# Side-chain substitutions in a minibinder against a bacterial carbonic anhydrase

The target is a bacterial carbonic anhydrase: MSKVPGIDRLLANNKAWAEETERTKPGFFSHLAEQQSPGYLWIGCADSRVPANEIVGLEPGEVFVHRNVANQVHHADMNCLSVLQYAIDVLKVEHIIVCGHYGCGGVRAALQDARLGVTEYWIRPVRDICECHRHELDMLPSEPARVDRLCELNVMQQVRNLCRSPVIQDAWQRGQQLEIHSWVYGLTDGLVRTLGPVVAGLKSLDEFGASYLMRGAAF

The starting binder is: PITTTDIDDLIRLADEAIERGDAERGKLVFRALQKRLMATIDERDRLRIDRAMNRVDAFQVAVAAQ

Here is the predicted structure of the unmutated complex.
């Protein structure tokens, strides 16, 4: 016996939603289909509990979304880089948000050096961060605290990778207005918090690096 | 300055900078790896370069935090 609703129930839910949406907001879908002009790109975790639109109160068409295990921005990942380039050059978003979350399973797996098949290779950079910050992490009083701190360090490293990518560097060099945000979401309270200063150009990237370095283990 | 473009050499130089705690050398190697990545088509080599960039950069951040 299946533990989840059958797939036809999802199709029925979709039909009911679309009919109710058109009834209460006439023309919603036809206007949405004309174009998308999001002001934001969200790079977040694939975790089912972290839906971008709901967390920030935005409607369809208002945020461009990329999600992967542990909100990674790899230097050579054409999937993420293609999303990034499209958001910047075509959609001309003004904000990019890297949003991690506390208690991230991918981050925990990296901390524990868990064997996960292909996912293990995907999160290896988180393991590298863990190893380089081992002294700070080992000073924390519990594994949940170490996981949560590694979630923060991971977000800040992915923002650093993002800002150093040629796509971002070129956009700033040509004068495009573009801000990069480091966020972490709390599963237990539903609140987002910022981890470092907004990065709005090549000069403020240095300030971000300093803030990242000054954010030691609290607690 | 870094003059080699050989992927194995660049990776070795990155790991040496980490082992010796040489943050300035690490910065130079990172940029050489990034330049090499832009010229690399082979997916296996791209992954090797990506991972070396991650290691040397994360190390530089951790050292600077001390």
């Amino acid at each position: 016996m299946s533990k989840v609703p059958g797939i036809d129930r999802l199709l029925a839910n979709n039909k009911a939603w679309a009919e109710e949406t058109e009834r209460t907001k006439p023309g919603f879908f036809s206007h949405l289909a004309e174009q998308q002009s999001p002001g934001y790109l969200w790079i977040g975790c694939a975790d089912s509990r972290v839906p971008a639109n709901e967390i920030v109160g935005l409607e369809p068409g208002e945020v461009f979304v990329h999600r992967n295990v542990a909100n990674q921005v790899h230097h050579a990942d054409m999937n993420c880089l293609s999303v990034l380039q499209y958001a910047i050059d075509v959609l001309k978003v003004e904000h990019i948000i890297v949003c991690g979350h506390y208690g991230c399973g991918g981050v925990r797996a990296a901390l524990q050096d868990a064997r996960l098949g292909v996912t293990e290779y995907w999160i290896r950079p988180v393991r590298d961060i863990c190893e380089c910050h081992r002294h700070e992490l080992d000073m924390l009083p519990s594994e949940p605290a170490r996981v949560d701190r590694l979630c923060e360090l991971n977000v800040m490293q992915q923002v650093r990778n993002l800002c150093r990518s040629p796509v971002i560097q070129d956009a700033w060099q040509r004068g495009q207005q573009l801000e990069i945000h480091s966020w972490v979401y709390g599963l237990t309270d539903g609140l987002v918090r910022t981890l470092g200063p907004v990065v709005a150009g090549l000069k403020s990237l240095d300030e971000f690096g300093a803030s990242y370095l000054m954010r030691g283990a609290a607690f | 300055p870094i003059t080699t473009t050989d992927i194995d050499d660049l990776i070795r130089l990155a790991d040496e900078a980490i082992e010796r705690g040489d943050a300035e050398r690490g910065k130079l190697v990172f940029r050489a790896l990034q330049k090499r990545l832009m010229a690399t088509i082979d997916e296996r080599d791209r992954l090797r370069i990506d991972r070396a960039m991650n290691r040397v950069d994360a190390f530089q951040v951790a050292v600077a935090a001390q």

Every structure and outcome here is predicted, and none is measured.

## Step 1: R55->Y/V61->M

Here R55->Y/V61->M is examined, and predicted binding is diminished. Both sites lie on binder helix 3, where R55 only grazes target D128 but V61 rests against target R160, Y212 and L213. The variant cannot be placed reliably on the target. Methionine may be too long for the valine's niche, though either substitution could be responsible.

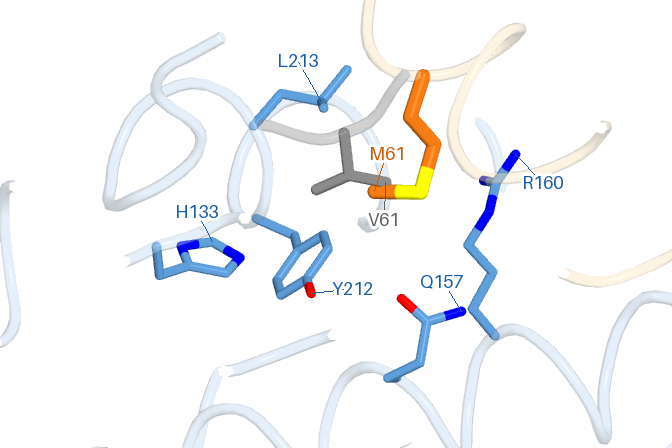
V61->M near target R160, Y212 and L213, with the old side chain gray, the new one orange and target residues blue. The close-ups each come from a single predicted structure, whose polar contacts are dashed; the description keeps to bonds found in a majority of the models.

## Step 2: K27->V

Think of K27->V as roughly neutral for predicted binding. Neither lysine nor valine keeps a contact with the target from this helix 2 position, which probably explains the indifference. The starting design remains the reference.

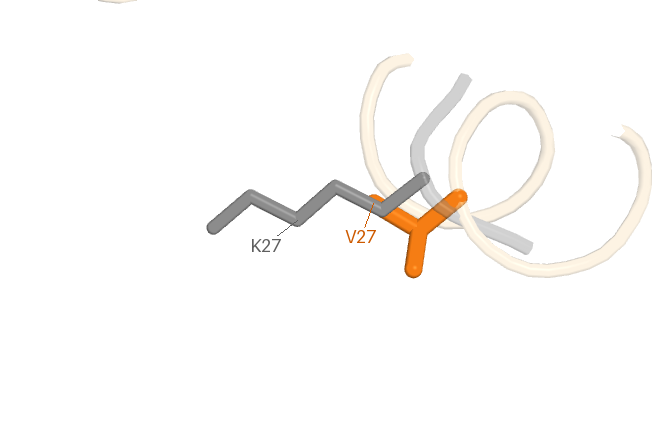
K27->V, with no target residue near enough to be drawn.

## Step 3: R51->Y

The computed affinity of the R51->Y variant, set against the reference, comes out behind. From helix 3, R51 hydrogen-bonds to the backbone of target Y121 and lies against target P125. With tyrosine the binding mode is uncertain, perhaps because a rigid ring cannot reproduce arginine's flexible reach.

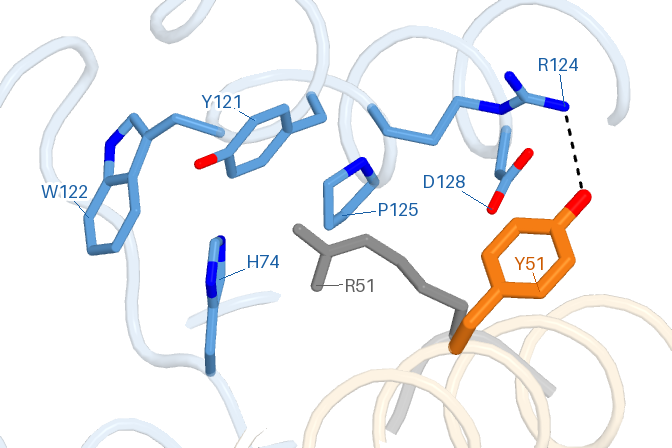
R51->Y beside target Y121, R124, P125 and D128.

## Step 4: A62->E

Next comes A62->E, which weakens modelled binding. The helix 3 alanine sits against target C132, while the glutamate variant has no dependable placement. A larger, charged group may be hard to accommodate where a methyl meets the target helix.

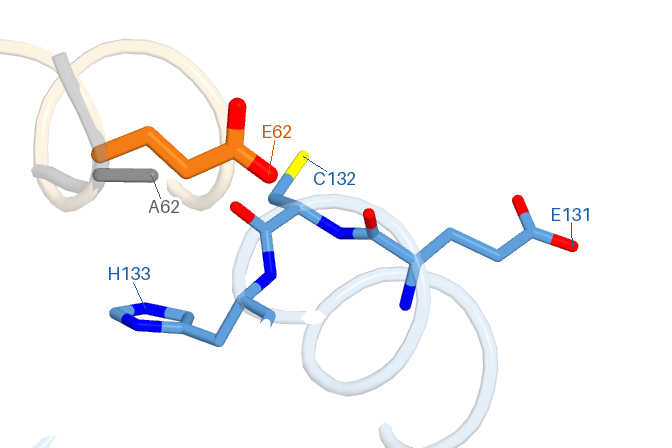
A62->E, laid onto the reference pose, near target E131, C132 and H133.

## Step 5: A58->L

Think of A58->L as a large upgrade to predicted binding. On helix 3, alanine scarcely reaches target C132 and Q157, whereas leucine packs against both and against target D128 and I129. The likely gain is a hollow filled by a nonpolar side chain. Elsewhere, binder R46 picks up target M78, and binder N54 leaves target H75 and P125 to hydrogen-bond with D128. This variant becomes the reference.

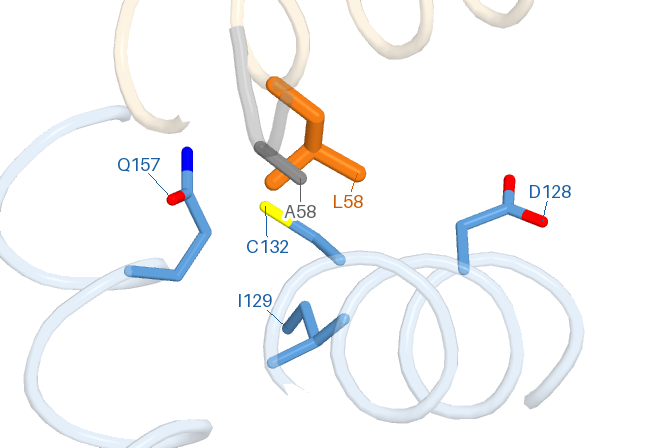
A58->L among target D128, I129, C132 and Q157.

## Step 6: F30->M/R46->Y

The expected affinity of F30->M/R46->Y falls far behind that of the reference. F30, on helix 2, lies against target H75 and R164. R46, on helix 3, hydrogen-bonds to the backbone of target A76 and touches target M78. No convincing complex emerges once both are replaced, so the cost of losing the ring cannot be separated from that of losing the arginine.

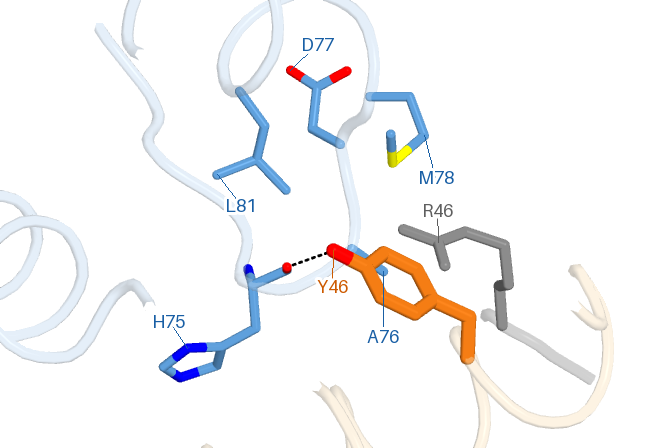
R46->Y near target H75, A76 and M78.

## Step 7: V61->L/A64->Y

Here the pair is V61->L/A64->Y, and predicted binding is reduced. Near the end of helix 3, leucine keeps the valine's contact with target R160 but gives up target Y212 and L213. Tyrosine finds no lasting partner where binder A64 brushed L213. The added bulk thus yields less packing, suggesting that shape matters more than hydrophobic area here.

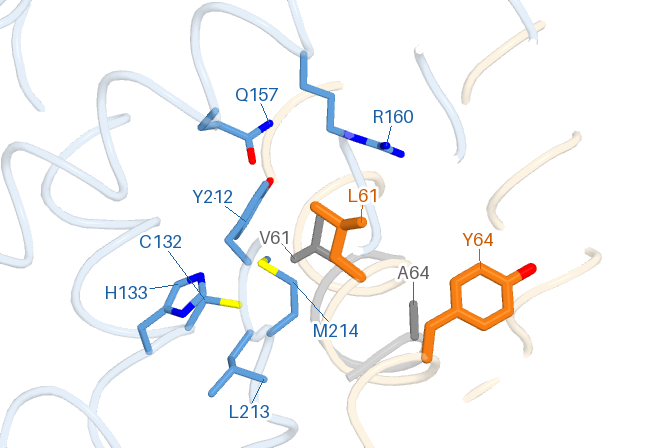
V61->L/A64->Y near target R160, Y212 and L213.

## Step 8: L58->M/A62->F

Regard L58->M/A62->F as a downgrade to modelled binding. Methionine retains target D128, I129 and C132 but loses Q157. Binder A62 touches target F219 in the reference, and phenylalanine spreads further, onto target C132, H133, L213, A217 and A218. Meanwhile, binder R46 loses target M78, and binder R51 moves from target Y121 and P125 to R124 and D128. The new packing may come at the expense of the fit along the rest of helix 3.

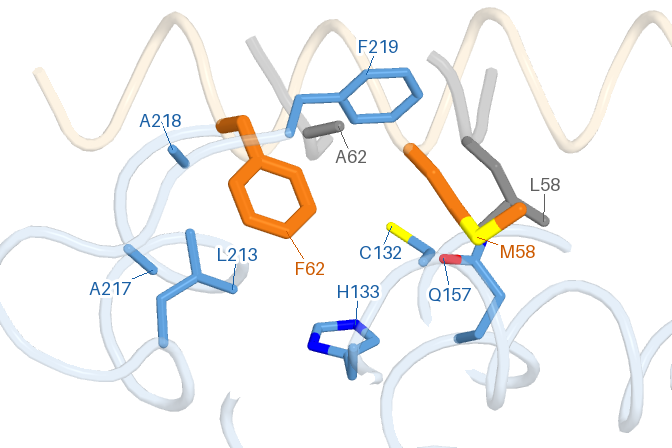
L58->M/A62->F near target C132, H133, Q157 and F219.

## Step 9: D57->Y/V61->R

Set against the reference, D57->Y/V61->R comes out far behind in computed affinity. D57, on helix 3, forms salt bridges with target R160 and R164 and a hydrogen bond with target Q157. The variant removes that acid and replaces the valine beside target R160 with a positive charge. Its placement is unreliable, but an electrostatic mismatch is a plausible cause.

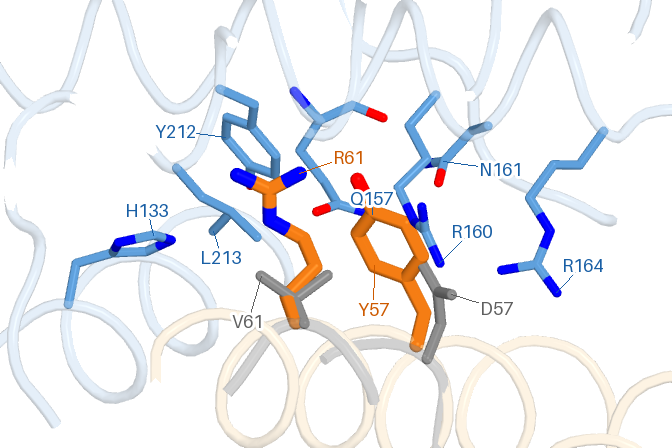
D57->Y/V61->R, laid onto the reference pose, near target Q157, R160, R164 and Y212.

## Step 10: F30->D/L58->F

With F30->D/L58->F, predicted binding is greatly diminished. Aspartate trades the ring's packing against target H75 and R164 for a salt bridge to R164, while binder F58 touches the same residues as leucine did. The salt bridge may be poor compensation for the lost packing, or phenylalanine may crowd the hollow. The contacts do not settle which.

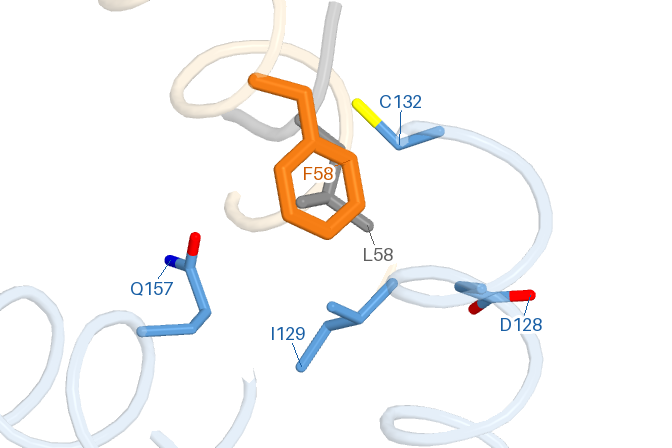
L58->F among target D128, I129, C132 and Q157.

## Step 11: L37->R/M53->F

Think of L37->R/M53->F as a severe downgrade to expected binding. L37 on helix 2 and M53 on helix 3 both lean on target H75, and the leucine also covers target A76. The variant has no well-defined docking, possibly because this close-fitting patch tolerates added charge or bulk poorly.

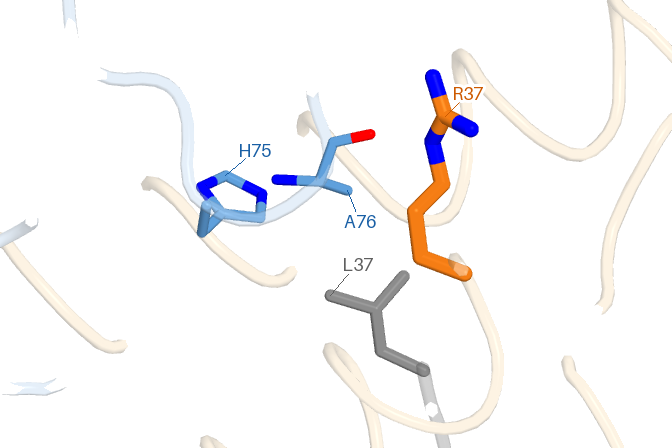
L37->R beside target H75 and A76.

## Step 12: L47->E/D50->Q

The modelled affinity of L47->E/D50->Q trails the reference by a wide margin. On helix 3, L47 touches target Y121, and D50 hydrogen-bonds to the target loop backbone at H75 and A76. The variant's geometry is uncertain, but a longer, neutral glutamine would plausibly disturb those backbone bonds.

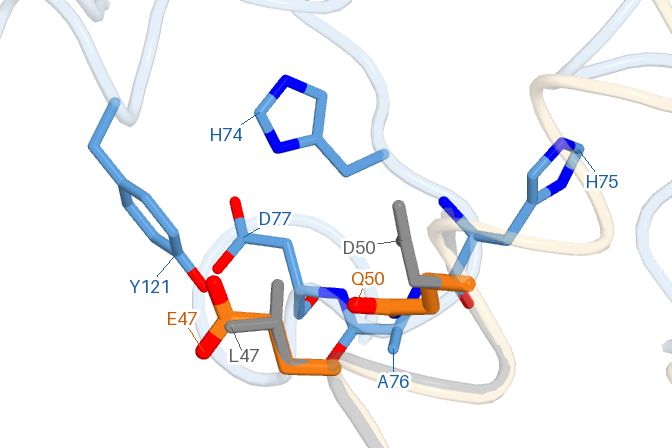
L47->E/D50->Q, laid onto the reference pose, near target H75, A76 and Y121.

## Step 13: A62->Y

Here A62->Y is examined, and computed binding drops sharply. Alanine fits against target F219, whereas tyrosine leaves no trustworthy arrangement of the complex. Taken with the glutamate and phenylalanine variants, this suggests that binder position 62 is best kept small.

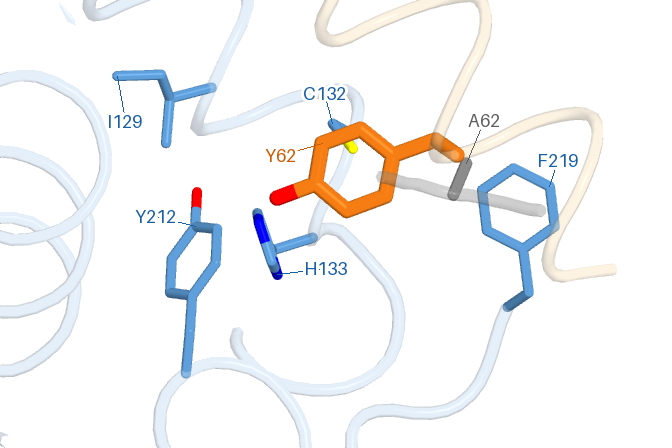
A62->Y, laid onto the reference pose, near target C132, H133 and F219.

## Step 14: L47->I

Read L47->I as about neutral for predicted binding. Isoleucine loses the leucine's contact with target Y121 at no evident cost, so that contact seems peripheral. The reference keeps its leucine.

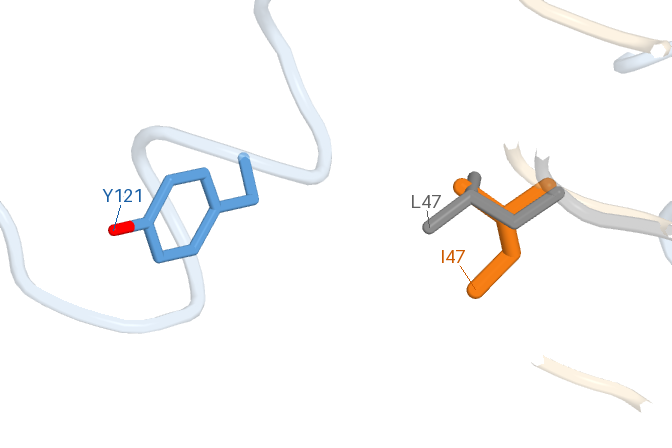
L47->I beside target Y121.

## Step 15: K27->E/Q60->E

The expected affinity of K27->E/Q60->E comes out ahead of the reference. Binder K27 had no stable partner, and Q60 on helix 3 only skimmed target R160. Both glutamates now form salt bridges with target R164, so charge complementarity is the likely benefit, though neither can be credited alone. Binder R51 also exchanges target Y121 and P125 for a salt bridge to D128, close to the like-charged target R124. Both substitutions are carried forward.

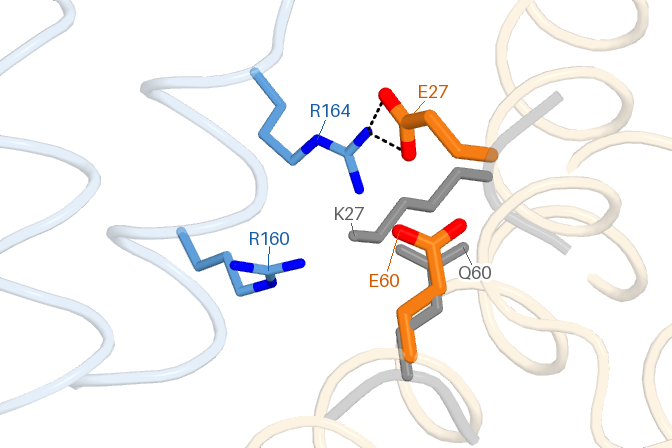
K27->E/Q60->E near target R160 and R164.

## Step 16: A39->S/A65->K

Here A39->S/A65->K is examined, and modelled binding is enhanced. Position 39, on helix 2, makes no persistent target contact before or after. At the tip of helix 3, alanine touched target A217, while lysine packs against and hydrogen-bonds to target H133 and forms a salt bridge with target E136. Binder V61 also gains target C132, and binder R51 loses its salt bridge. The lysine's contacts offer an explanation, but it is not tested alone. Both substitutions join the reference.

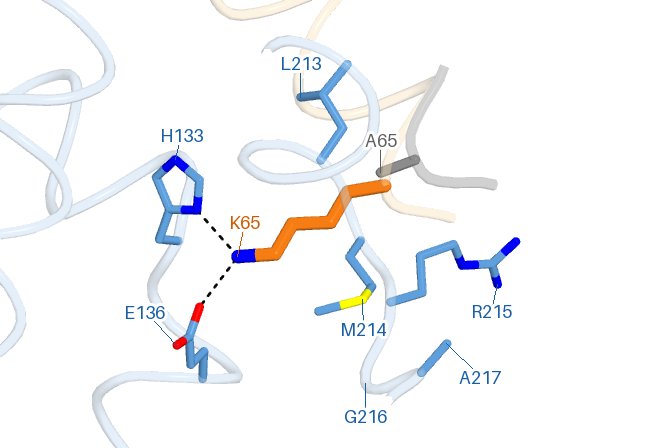
A65->K near target H133, E136 and A217.

## Step 17: F30->L/R31->V

Think of F30->L/R31->V as a downgrade to computed binding. On helix 2, leucine still reaches target R164 but no longer target H75. Valine removes a positive charge near R164, along with the hydrogen bond that binder R31 made to its backbone. Binder L58 also slips off target Q157. These losses apparently outweigh any relief from repulsion.

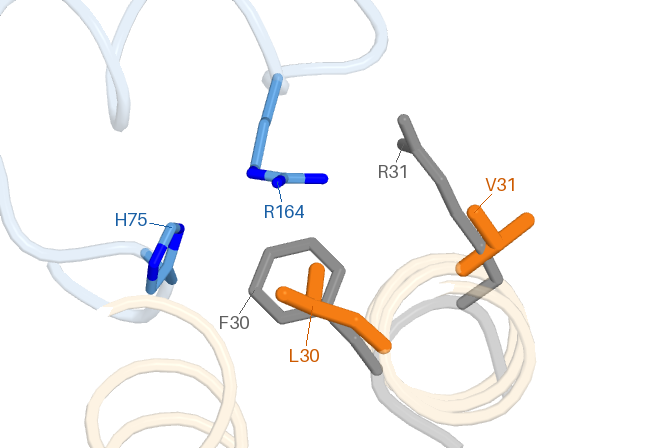
F30->L/R31->V beside target H75 and R164.

## Step 18: N54->Y

The predicted affinity of the N54->Y variant comes out behind the reference. In the middle of helix 3, asparagine hydrogen-bonds to target D128. Tyrosine instead packs against target H74, H75 and P125 and hydrogen-bonds to target Q158 and N161. These richer contacts do not explain the decline.

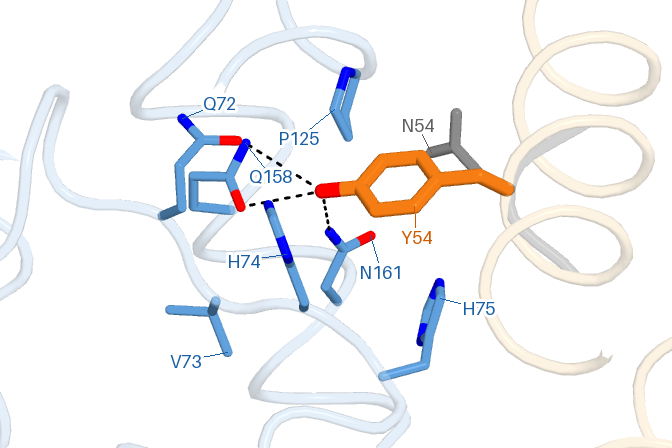
N54->Y among target H74, H75, P125, Q158 and N161.

## The best design and what the target wants

The best design is the step 16 variant, carrying K27->E/A39->S/A58->L/Q60->E/A65->K. It is predicted to bind far better than the start, with a confidently modelled interface.

Its sequence is: PITTTDIDDLIRLADEAIERGDAERGELVFRALQKRLMSTIDERDRLRIDRAMNRVDLFEVAVAKQ

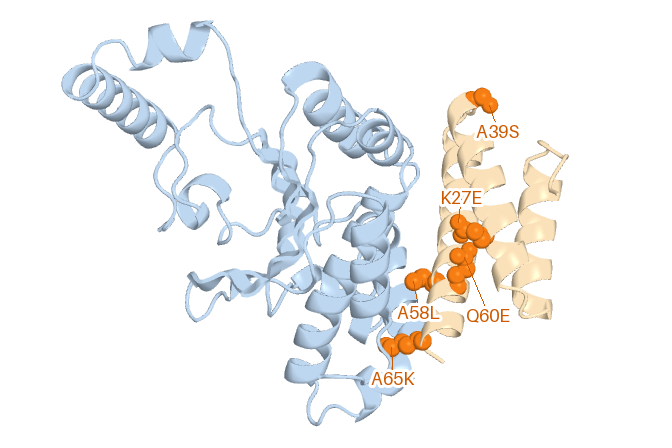
The whole final complex, with the target pale blue, the binder pale orange and side chains that differ from the start as orange spheres.

Most clearly, the predictions favor leucine at binder position 58, filling the space between target D128, I129, C132 and Q157. Around it they favor complementary charges. Binder E27, D57 and E60 face target R160 and R164, with E60 pairing with R160 in the final model, and binder K65 reaches target H133 and E136.

The target loop at H75 and A76 is covered by the binder's nonpolar F30, L37 and M53, while binder R46 and D50 hydrogen-bond to its backbone. Binder R31, Q34 and R51 bond to the target backbone elsewhere, and the small, polar N54 meets target D128.

The predictions argue against enlarging binder A62 or putting tyrosine at binder positions 51 or 54. They also favor keeping the binder's compact V61, aromatic F30 and acidic D50 and D57, although that evidence comes from paired substitutions. Extra bulk appears to pay where there is a hollow to fill, and added contacts alone are a poor guide to predicted affinity.